# Shaping a minibinder for a Nocardia universal stress protein

The target is a universal stress protein from Nocardia, or possibly one domain of it: MHGEPDVERGADGPVVVGVDGTANSLPAVRMAFEEASRRKVPLIAVHAWSDSSGFDLEVLGWDAIRERADLQLSEWLADCGDEFPDVTVERRVSGDTPVRALLEYADAAQLLVVGTHGRGGLGRLALGSVSTALLHAAACPVLVVGSRETPR

The starting design is an 80-residue minibinder: QLYFDEEGRSAQAYFKDNYLVIELGYKKPGEPFRPSPDDVELFIPWEEVKDMSDEEILELVRKFAKRYGAELIWPPELLQ

This is the structural model for those sequences.
């Protein structure tokens, strides 16, 4: 009989997804919810607010920036949260770079999901600087999810 | 949902650097496999697969491919 508590490290680790609020993030968010649901583990959704605005820190102060970033993240996750009510979602907002923010959770994660900018054309999936840096440093599998300009 | 159903959604796998890489794409009859840069790629650290048998690795690749509706056509690096 397995103990089932909050999680053994590594074996029951969460799925972690990076969310930047662009259309390129949406396929990755959906995929991460599906994976967390299938694996029956929590989903940690991470947003580095430097991705989205980066400039408001000196105007609004840390607490206001954090609250706004968390609200934005909540809004970006809402449809998938409704579609996958069985998934426990933990939101994390960070003032670090996207790479550092994601790596903070990567040691405990069983899967790291990131989007990449999608371009129609030939060849392999185009990796952005965040995906490339994560593949250098992450200790868990990384699922890179592309996005086409066509809706879906 | 698959947007390439009529062209045969397909997968292949290979080892690169310190990763097992699984790519999705499509294959038309009579043409070589074409990976899709706008789909998904899975990068599994070598440390997670280094102790697996060839059969275990192949099954892992097949499960990933099937999850996204793709048929494994050939994992050329698994036999070398």
């Amino acid at each position: 009989m397995h103990g089932e508590p909050d999680v053994e490290r590594g074996a029951d680790g969460p799925v972690v997804v990076g969310v930047d609020g662009t259309a390129n993030s949406l396929p990755a968010v959906r995929m991460a919810f599906e994976e967390a649901s299938r694996r029956k583990v929590p989903l940690i959704a991470v947003h580095a607010w430097s991705d989205s605005s980066g400039f408001d820190l000196e105007v609004l102060g840390w607490d206001a920036i954090r609250e706004r970033a968390d609200l934005q993240l909540s809004e970006w996750l809402a449809d998938c949260g409704d579609e996958f009510p069985d998934v426990t979602v933990e939101r994390r907002v960070s003032g670090d770079t996207p790479v550092r923010a994601l790596l903070e959770y990567a040691d405990a994660a069983q899967l790291l999901v990131v989007g990449t900018h999608g371009r129609g054309g030939l060849g392999r999936l185009a990796l952005g600087s965040v995906s490339t840096a994560l593949l250098h440093a992450a200790a868990c599998p990384v699922l890179v999810v592309g996005s086409r300009e066509t809706p879906r | 949902q698959l947007y390439f159903d009529e062209e045969g959604r397909s997968a292949q796998a290979y080892f690169k650097d310190n990763y097992l890489v699984i790519e999705l794409g499509y294959k038309k009859p009579g043409e070589p496999f074409r990976p899709s840069p706008d789909d998904v790629e899975l990068f599994i650290p070598w440390e997670e697969v280094k102790d697996m048998s060839d059969e275990e690795i192949l099954e892992l690749v097949r499960k990933f491919a099937k999850r996204y509706g793709a048929e494994l056509i050939w994992p050329p690096e698994l036999l070398q």

The site on the target includes a largely nonpolar strand, Val142 to Val145, and the loop leading into it. Nearby are a loop carrying Arg124 and Leu125, a helix with Leu135 and His136, another with Met31, Glu34, Glu35 and Arg38, and the N-terminal stretch around Asp6 and Val7.

All structures and binding outcomes here come from computation, not from experiment. Each mutant carries one or more swaps in the binder and is compared with the reference, the best design up to that point. The first reference is the starting design, which cannot be placed reliably on the target.

## 1. Do E23Y, E41V and E48L leave predicted affinity intact?

Predicted affinity actually increases, and this mutant becomes the reference. The binder now settles on the target. Val41, on its third strand, rests against the target's Leu125 and forms a backbone hydrogen bond with Val144. The binder's Leu48, in a loop, lies against the target's Cys140 and Pro141, while Tyr23, on the second strand, grazes the target's Leu125.

Removing three glutamates plausibly spares the cost of burying charge against a nonpolar surface, though no single swap can take the credit.

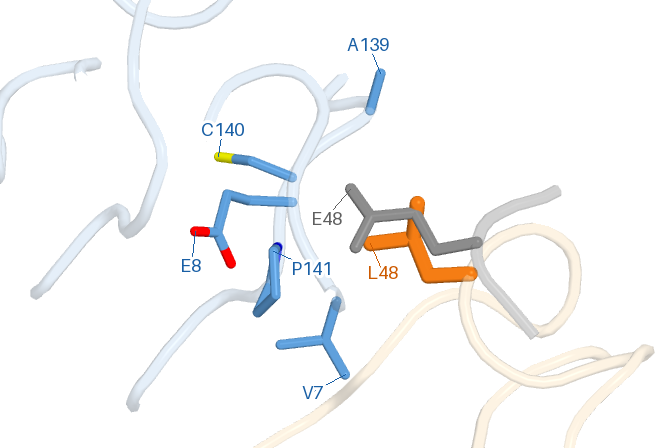
E48L near the target's Val7, Cys140 and Pro141, with the old side chain gray, the new one orange and target residues blue. In every panel, a dashed line is a polar contact in that particular model; the description keeps to bonds found in a majority of the models.

## 2. If we introduce V40P and L48Q, should we expect improvement?

No, expect a decline, so the reference stays. Its loop residue Val40 nestles against the target's Met31, Leu143 and Val145, and its Leu48 covers the target's Cys140 and Pro141. The mutant has no dependable placement. Polar glutamine may suit its nonpolar neighbours poorly, but this pair alone cannot show which swap is responsible.

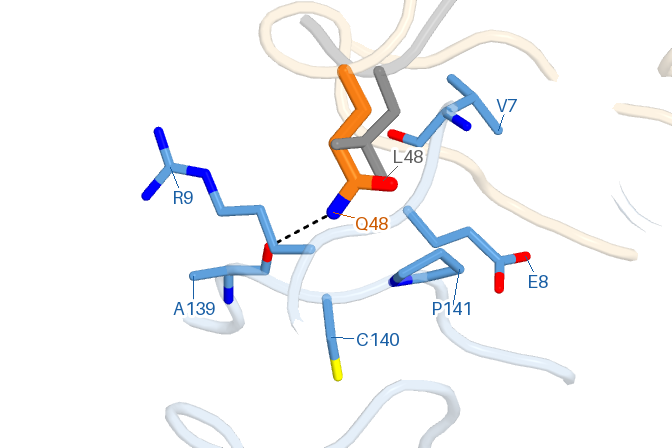
L48Q beside the target's Val7, Arg9, Cys140 and Pro141.

## 3. Is M52K a predicted upgrade over the reference?

Yes, it is a predicted upgrade, and Lys52 is kept. At this loop position, methionine only brushes the target's Pro5. Lysine brushes the target's Val7 instead, and the binder sits differently. A positive charge may suit the target's acidic N-terminal stretch, but such light contacts do not establish a cause.

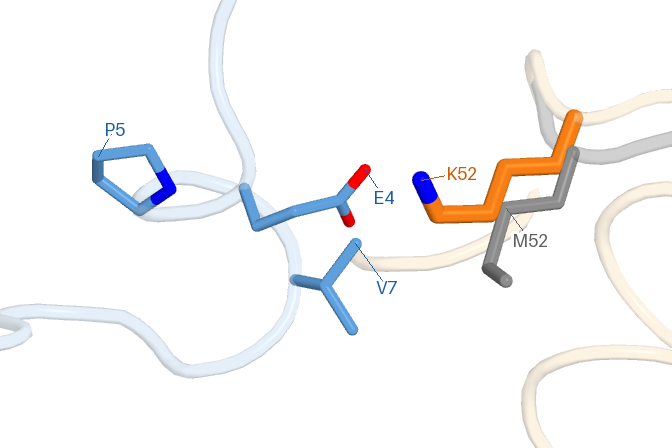
M52K near the target's Glu4, Pro5 and Val7.

## 4. What binding outcome is expected from L2Y and Y19N?

Binding is likely impaired, and both swaps are dropped. The binder's loop position 2 makes no lasting target contact with either residue. Its second-strand Tyr19, however, leans on the target's Leu135 and hydrogen bonds to that residue's backbone, whereas the shorter Asn19 hardly reaches it. Losing the ring is the likelier cause, although it is not tested alone.

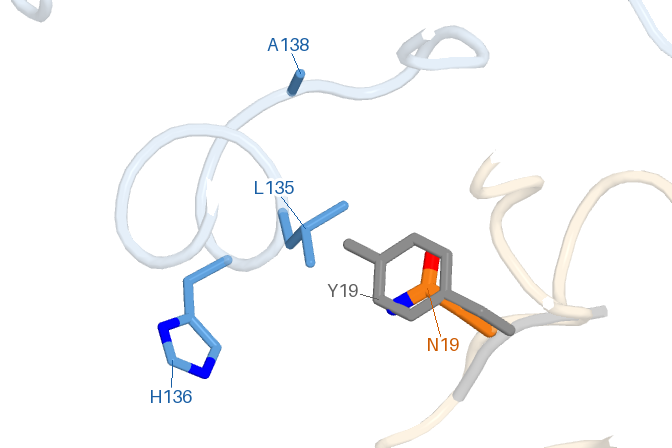
Y19N beside the target's Leu135, His136 and Ala138.

## 5. Does L60I preserve the binder's predicted affinity?

Predicted affinity in fact rises, and Ile60 joins the reference. Leu60, in the binder's first helix, presses against the target's Val7, while isoleucine touches it only lightly. Both are nonpolar and of equal size, and the lighter contact does not explain the gain.

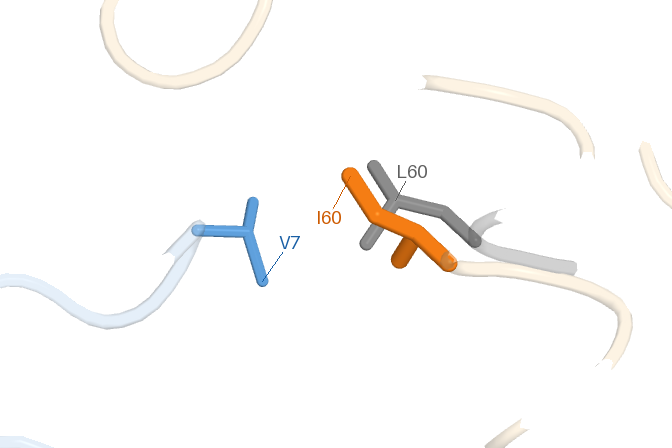
L60I next to the target's Val7.

## 6. Should we expect N18G to improve the binder?

No, a decline is expected, and Asn18 stays. Neither residue at this binder loop position keeps hold of the target, so contacts offer no explanation. Glycine might loosen the loop just ahead of the binder's Tyr19.

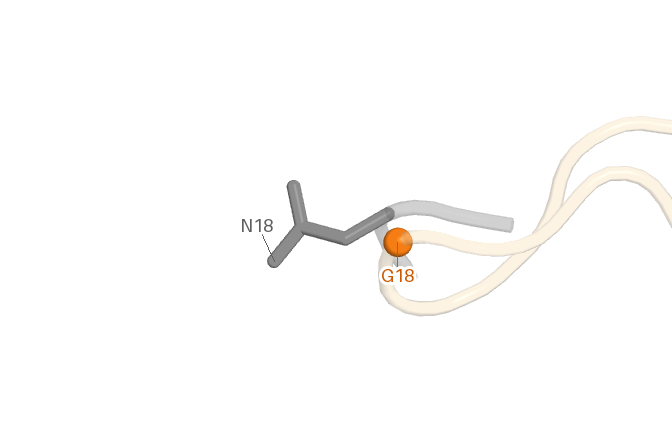
N18G, with no target residue near enough to draw.

## 7. Are E7N and D54N a predicted upgrade?

No, they are a large predicted downgrade, and neither is kept. The binder's position 7 is in a loop and position 54 in its first helix. Each loses a negative charge, but neither engages the target before or after, so any effect is presumably indirect.

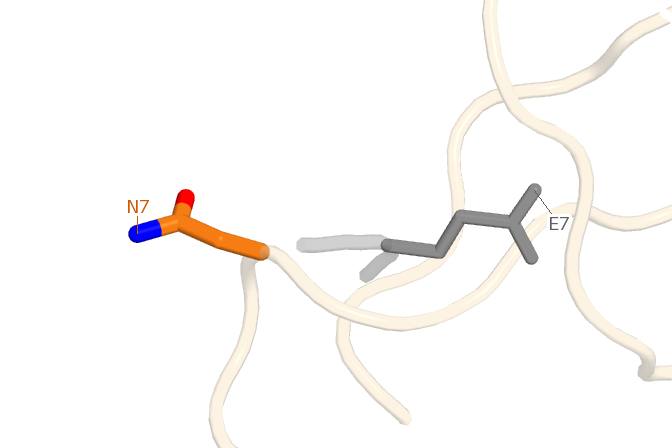
E7N, with the old binder overlaid on the new pose and no target residue close enough to show.

## 8. What outcome should we expect from D54N alone?

Binding is likely comparable to the reference, which stays in place. Position 54 still makes no lasting target contact, though the binder moves and its Leu48 leaves the target's Arg9. This points to E7N, alone or in combination, as the source of the previous decline.

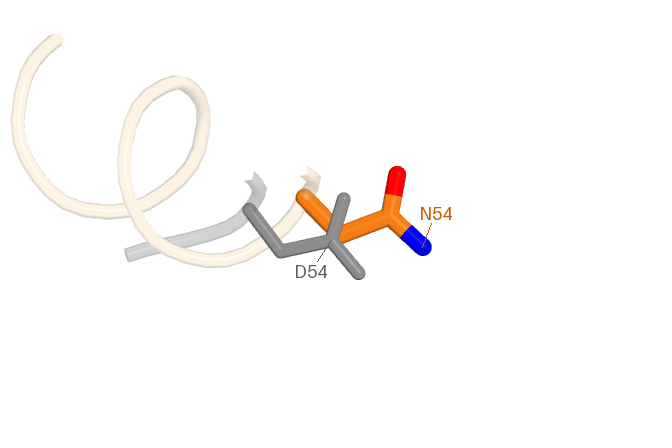
D54N, with no target residue within drawing range.

## 9. Does D5N leave predicted affinity intact?

No, predicted affinity drops sharply, and Asp5 is retained. This binder loop position stays clear of the target in both forms, yet contacts vanish elsewhere. The binder's Pro37 loses its backbone hydrogen bond with the target's Ser147, and its Asp38 and Ile44 part from the target's Arg148 and Pro141, respectively. The aspartate may help organize the binder or contribute through its charge at a distance.

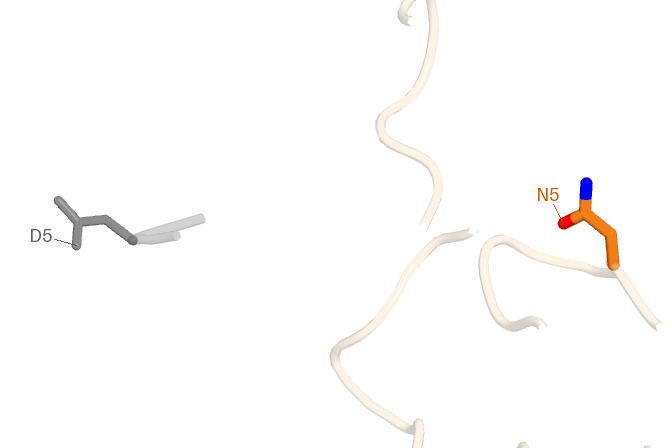
D5N, with the old binder superimposed on the new pose and no target residue near enough to draw.

## 10. If we introduce V40P and W74E, should binding improve?

Yes, improvement is expected, and both swaps enter the reference. Pro40 sits against the target's Met31 and Leu143 as valine does, and loop position 74 has no lasting target contact either way. Elsewhere, the binder's Pro45 meets the target's Ala139, and its Lys63 forms a salt bridge with the target's Asp6. The binder gives up Tyr19's hydrogen bond and the contacts of Pro37 and Asp38 with the target's Ser147 and Arg148.

Proline may stiffen the loop while keeping it nonpolar, but neither swap is isolated. Its tolerance here makes L48Q the stronger suspect in mutant 2.

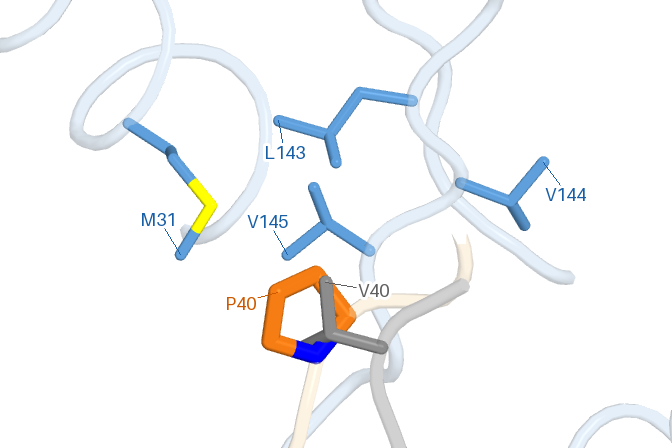
V40P beside the target's Met31, Leu143, Val144 and Val145.

## 11. Is N18G a predicted upgrade over this newer reference?

No, it is a steep predicted downgrade, and Asn18 remains. The asparagine now skims the target's Leu135 and His136, which glycine does not. The binder's Arg67 also comes near the target's Arg39, a potentially repulsive pairing. Since glycine also fares poorly in mutant 6, where there is no contact to lose, loop shape may matter more than the touch itself.

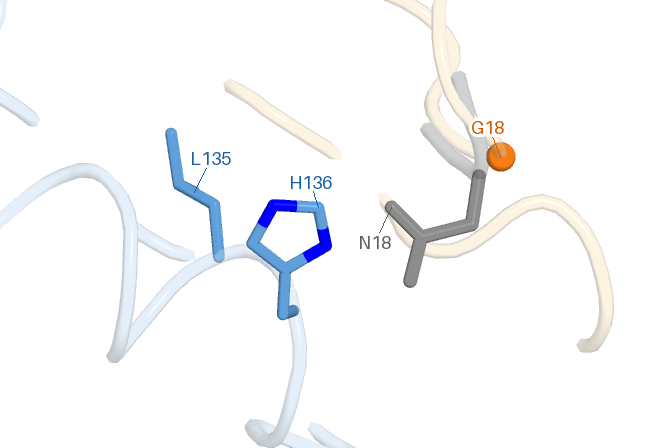
N18G near the target's Leu135 and His136.

## 12. What is the expected outcome of K52R?

Binding is likely about the same, so the reference keeps lysine. Lys52 grazes the target's Asp6 and Val7, while arginine hydrogen bonds to the Asp6 backbone. Both are long and positive, and the added bond brings no clear predicted benefit.

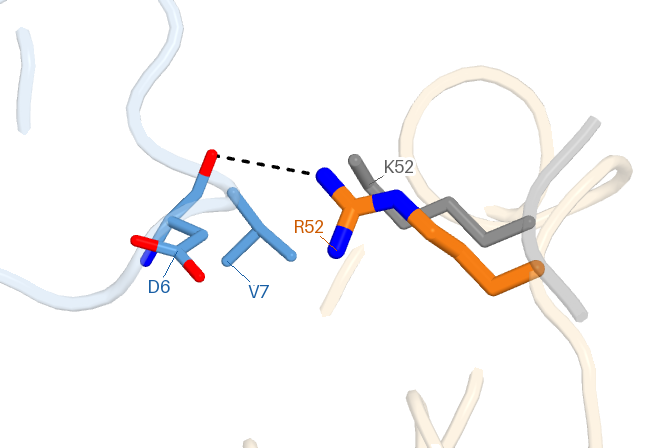
K52R beside the target's Asp6 and Val7.

## 13. Does V41W preserve predicted affinity?

No, predicted affinity falls steeply, and Val41 stays. Tryptophan keeps the backbone hydrogen bond with the target's Val144 but loses valine's contact with Leu125. The binder's Pro45 also leaves the target's Pro141, although its Tyr19 gains hydrogen bonds to the target backbone at Leu135 and His136. The large ring probably fits poorly where compact, strand-favoring valine sits well.

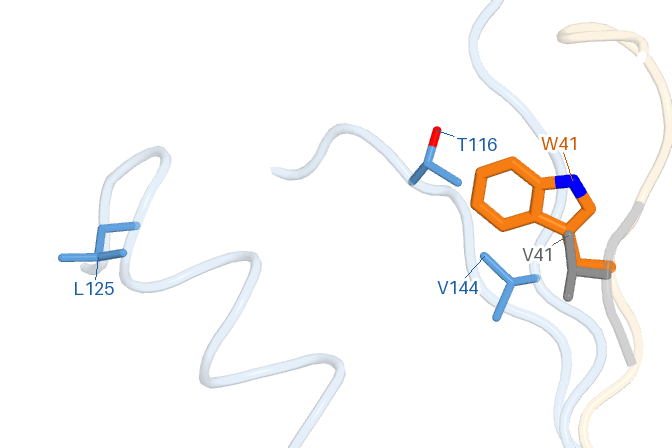
V41W among the target's Thr116, Leu125 and Val144.

## 14. Should we expect N18W and P40E to improve binding?

No, expect a large decline, and both are discarded. Trp18 loses asparagine's light contact with the target's Leu135 and His136. Glu40 abandons the target's Met31 and Leu143 for Val145, and the binder repositions. Its Pro45 leaves the target's Ala139 and Pro141, its Lys63 salt bridge breaks, and its Arg67 nears the target's Arg39. New hydrogen bonds from the binder's Tyr19 and Asp39 evidently do not compensate. A charge likely suits the nonpolar patch poorly, but either swap could contribute.

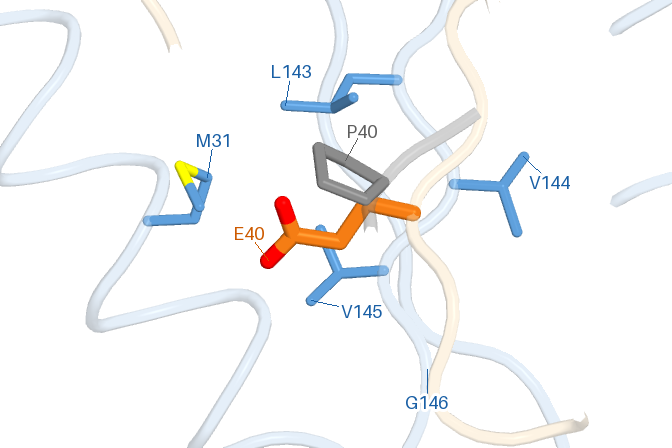
P40E beside the target's Met31, Leu143 and Val145.

## 15. Is R67W a predicted upgrade?

No, it is a major predicted downgrade, so Arg67 is retained. From the binder's first helix, arginine forms salt bridges with the target's Glu34 and Glu35 while lying against Arg38. Tryptophan still touches Arg38 and removes that charge repulsion, but cannot make the salt bridges, which probably matter more. The binder's Pro45 and Lys63 again lose contacts, while its Tyr19 and Leu48 gain some.

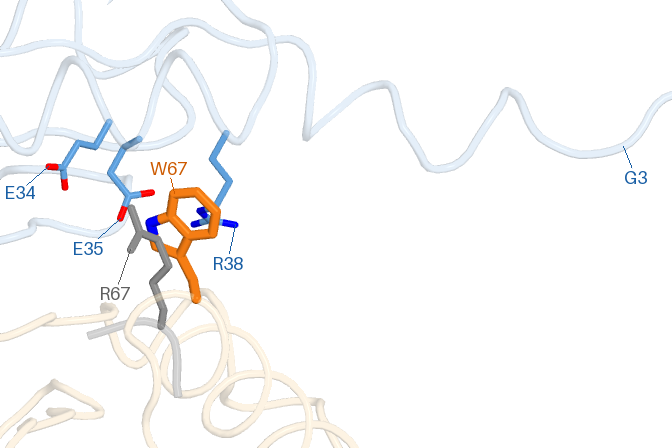
R67W facing the target's Glu34, Glu35 and Arg38.

## 16. What outcome should we expect from P40G?

Binding is likely much impaired, and Pro40 stays. Proline fits against the target's Met31 and Leu143, whereas glycine only skims them, along with Val144 and Val145. The binder's Tyr19 and Pro37 gain contacts, but its Pro45 slips off the target's Ala139 and Pro141 and its Lys63 salt bridge disappears. Both lost nonpolar bulk and extra flexibility could contribute.

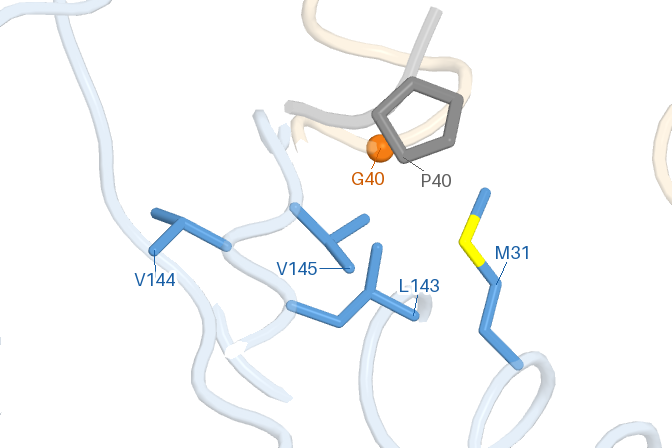
P40G beside the target's Met31, Leu143, Val144 and Val145.

## Which design comes out best?

Mutant 10 is the best overall, carrying E23Y, V40P, E41V, E48L, M52K, L60I and W74E. It has a confidently modelled interface and is predicted to bind far better than the starting design.

Its sequence is: QLYFDEEGRSAQAYFKDNYLVIYLGYKKPGEPFRPSPDDPVLFIPWELVKDKSDEEILEIVRKFAKRYGAELIEPPELLQ

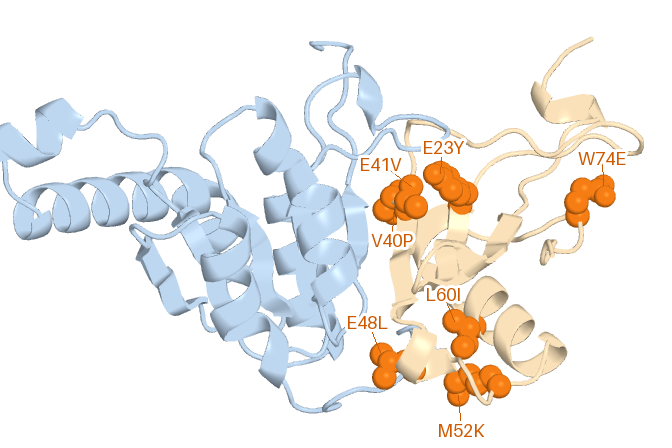
The whole final complex, with the target pale blue, the binder pale orange and side chains that differ from the start as orange spheres.

## What does this target want from a binder?

The predictions favor a nonpolar strand paired with the target's own. The binder's Val41 and Phe43 make backbone hydrogen bonds with the target's Val144 and Val142, and their side chains meet its Leu125. The binder's Leu42 and Phe64 cover the target's Leu143, though they and Phe43 are never varied.

Around this core, the predictions favor compact nonpolar residues at binder positions 40 and 41, leucine at 48 against the target's Pro141, and isoleucine at 60 by its Val7. Tyrosines at binder positions 19 and 23 rest on the target's Leu135 and Arg124. Positive side chains suit the acidic rim, with the binder's Arg67 facing Glu34 and Glu35, its Lys63 facing Asp6, and lysine or arginine at 52.

The predictions argue against glycine at binder positions 18 and 40, tryptophan at 41 and 67, and neutralizing the binder's Asp5. With less certainty, they also disfavor Asn7, Asn19, Glu40 and Gln48 in the binder. Extra hydrogen bonds are a poor guide on their own, since several mutants gain them yet are predicted to bind far worse.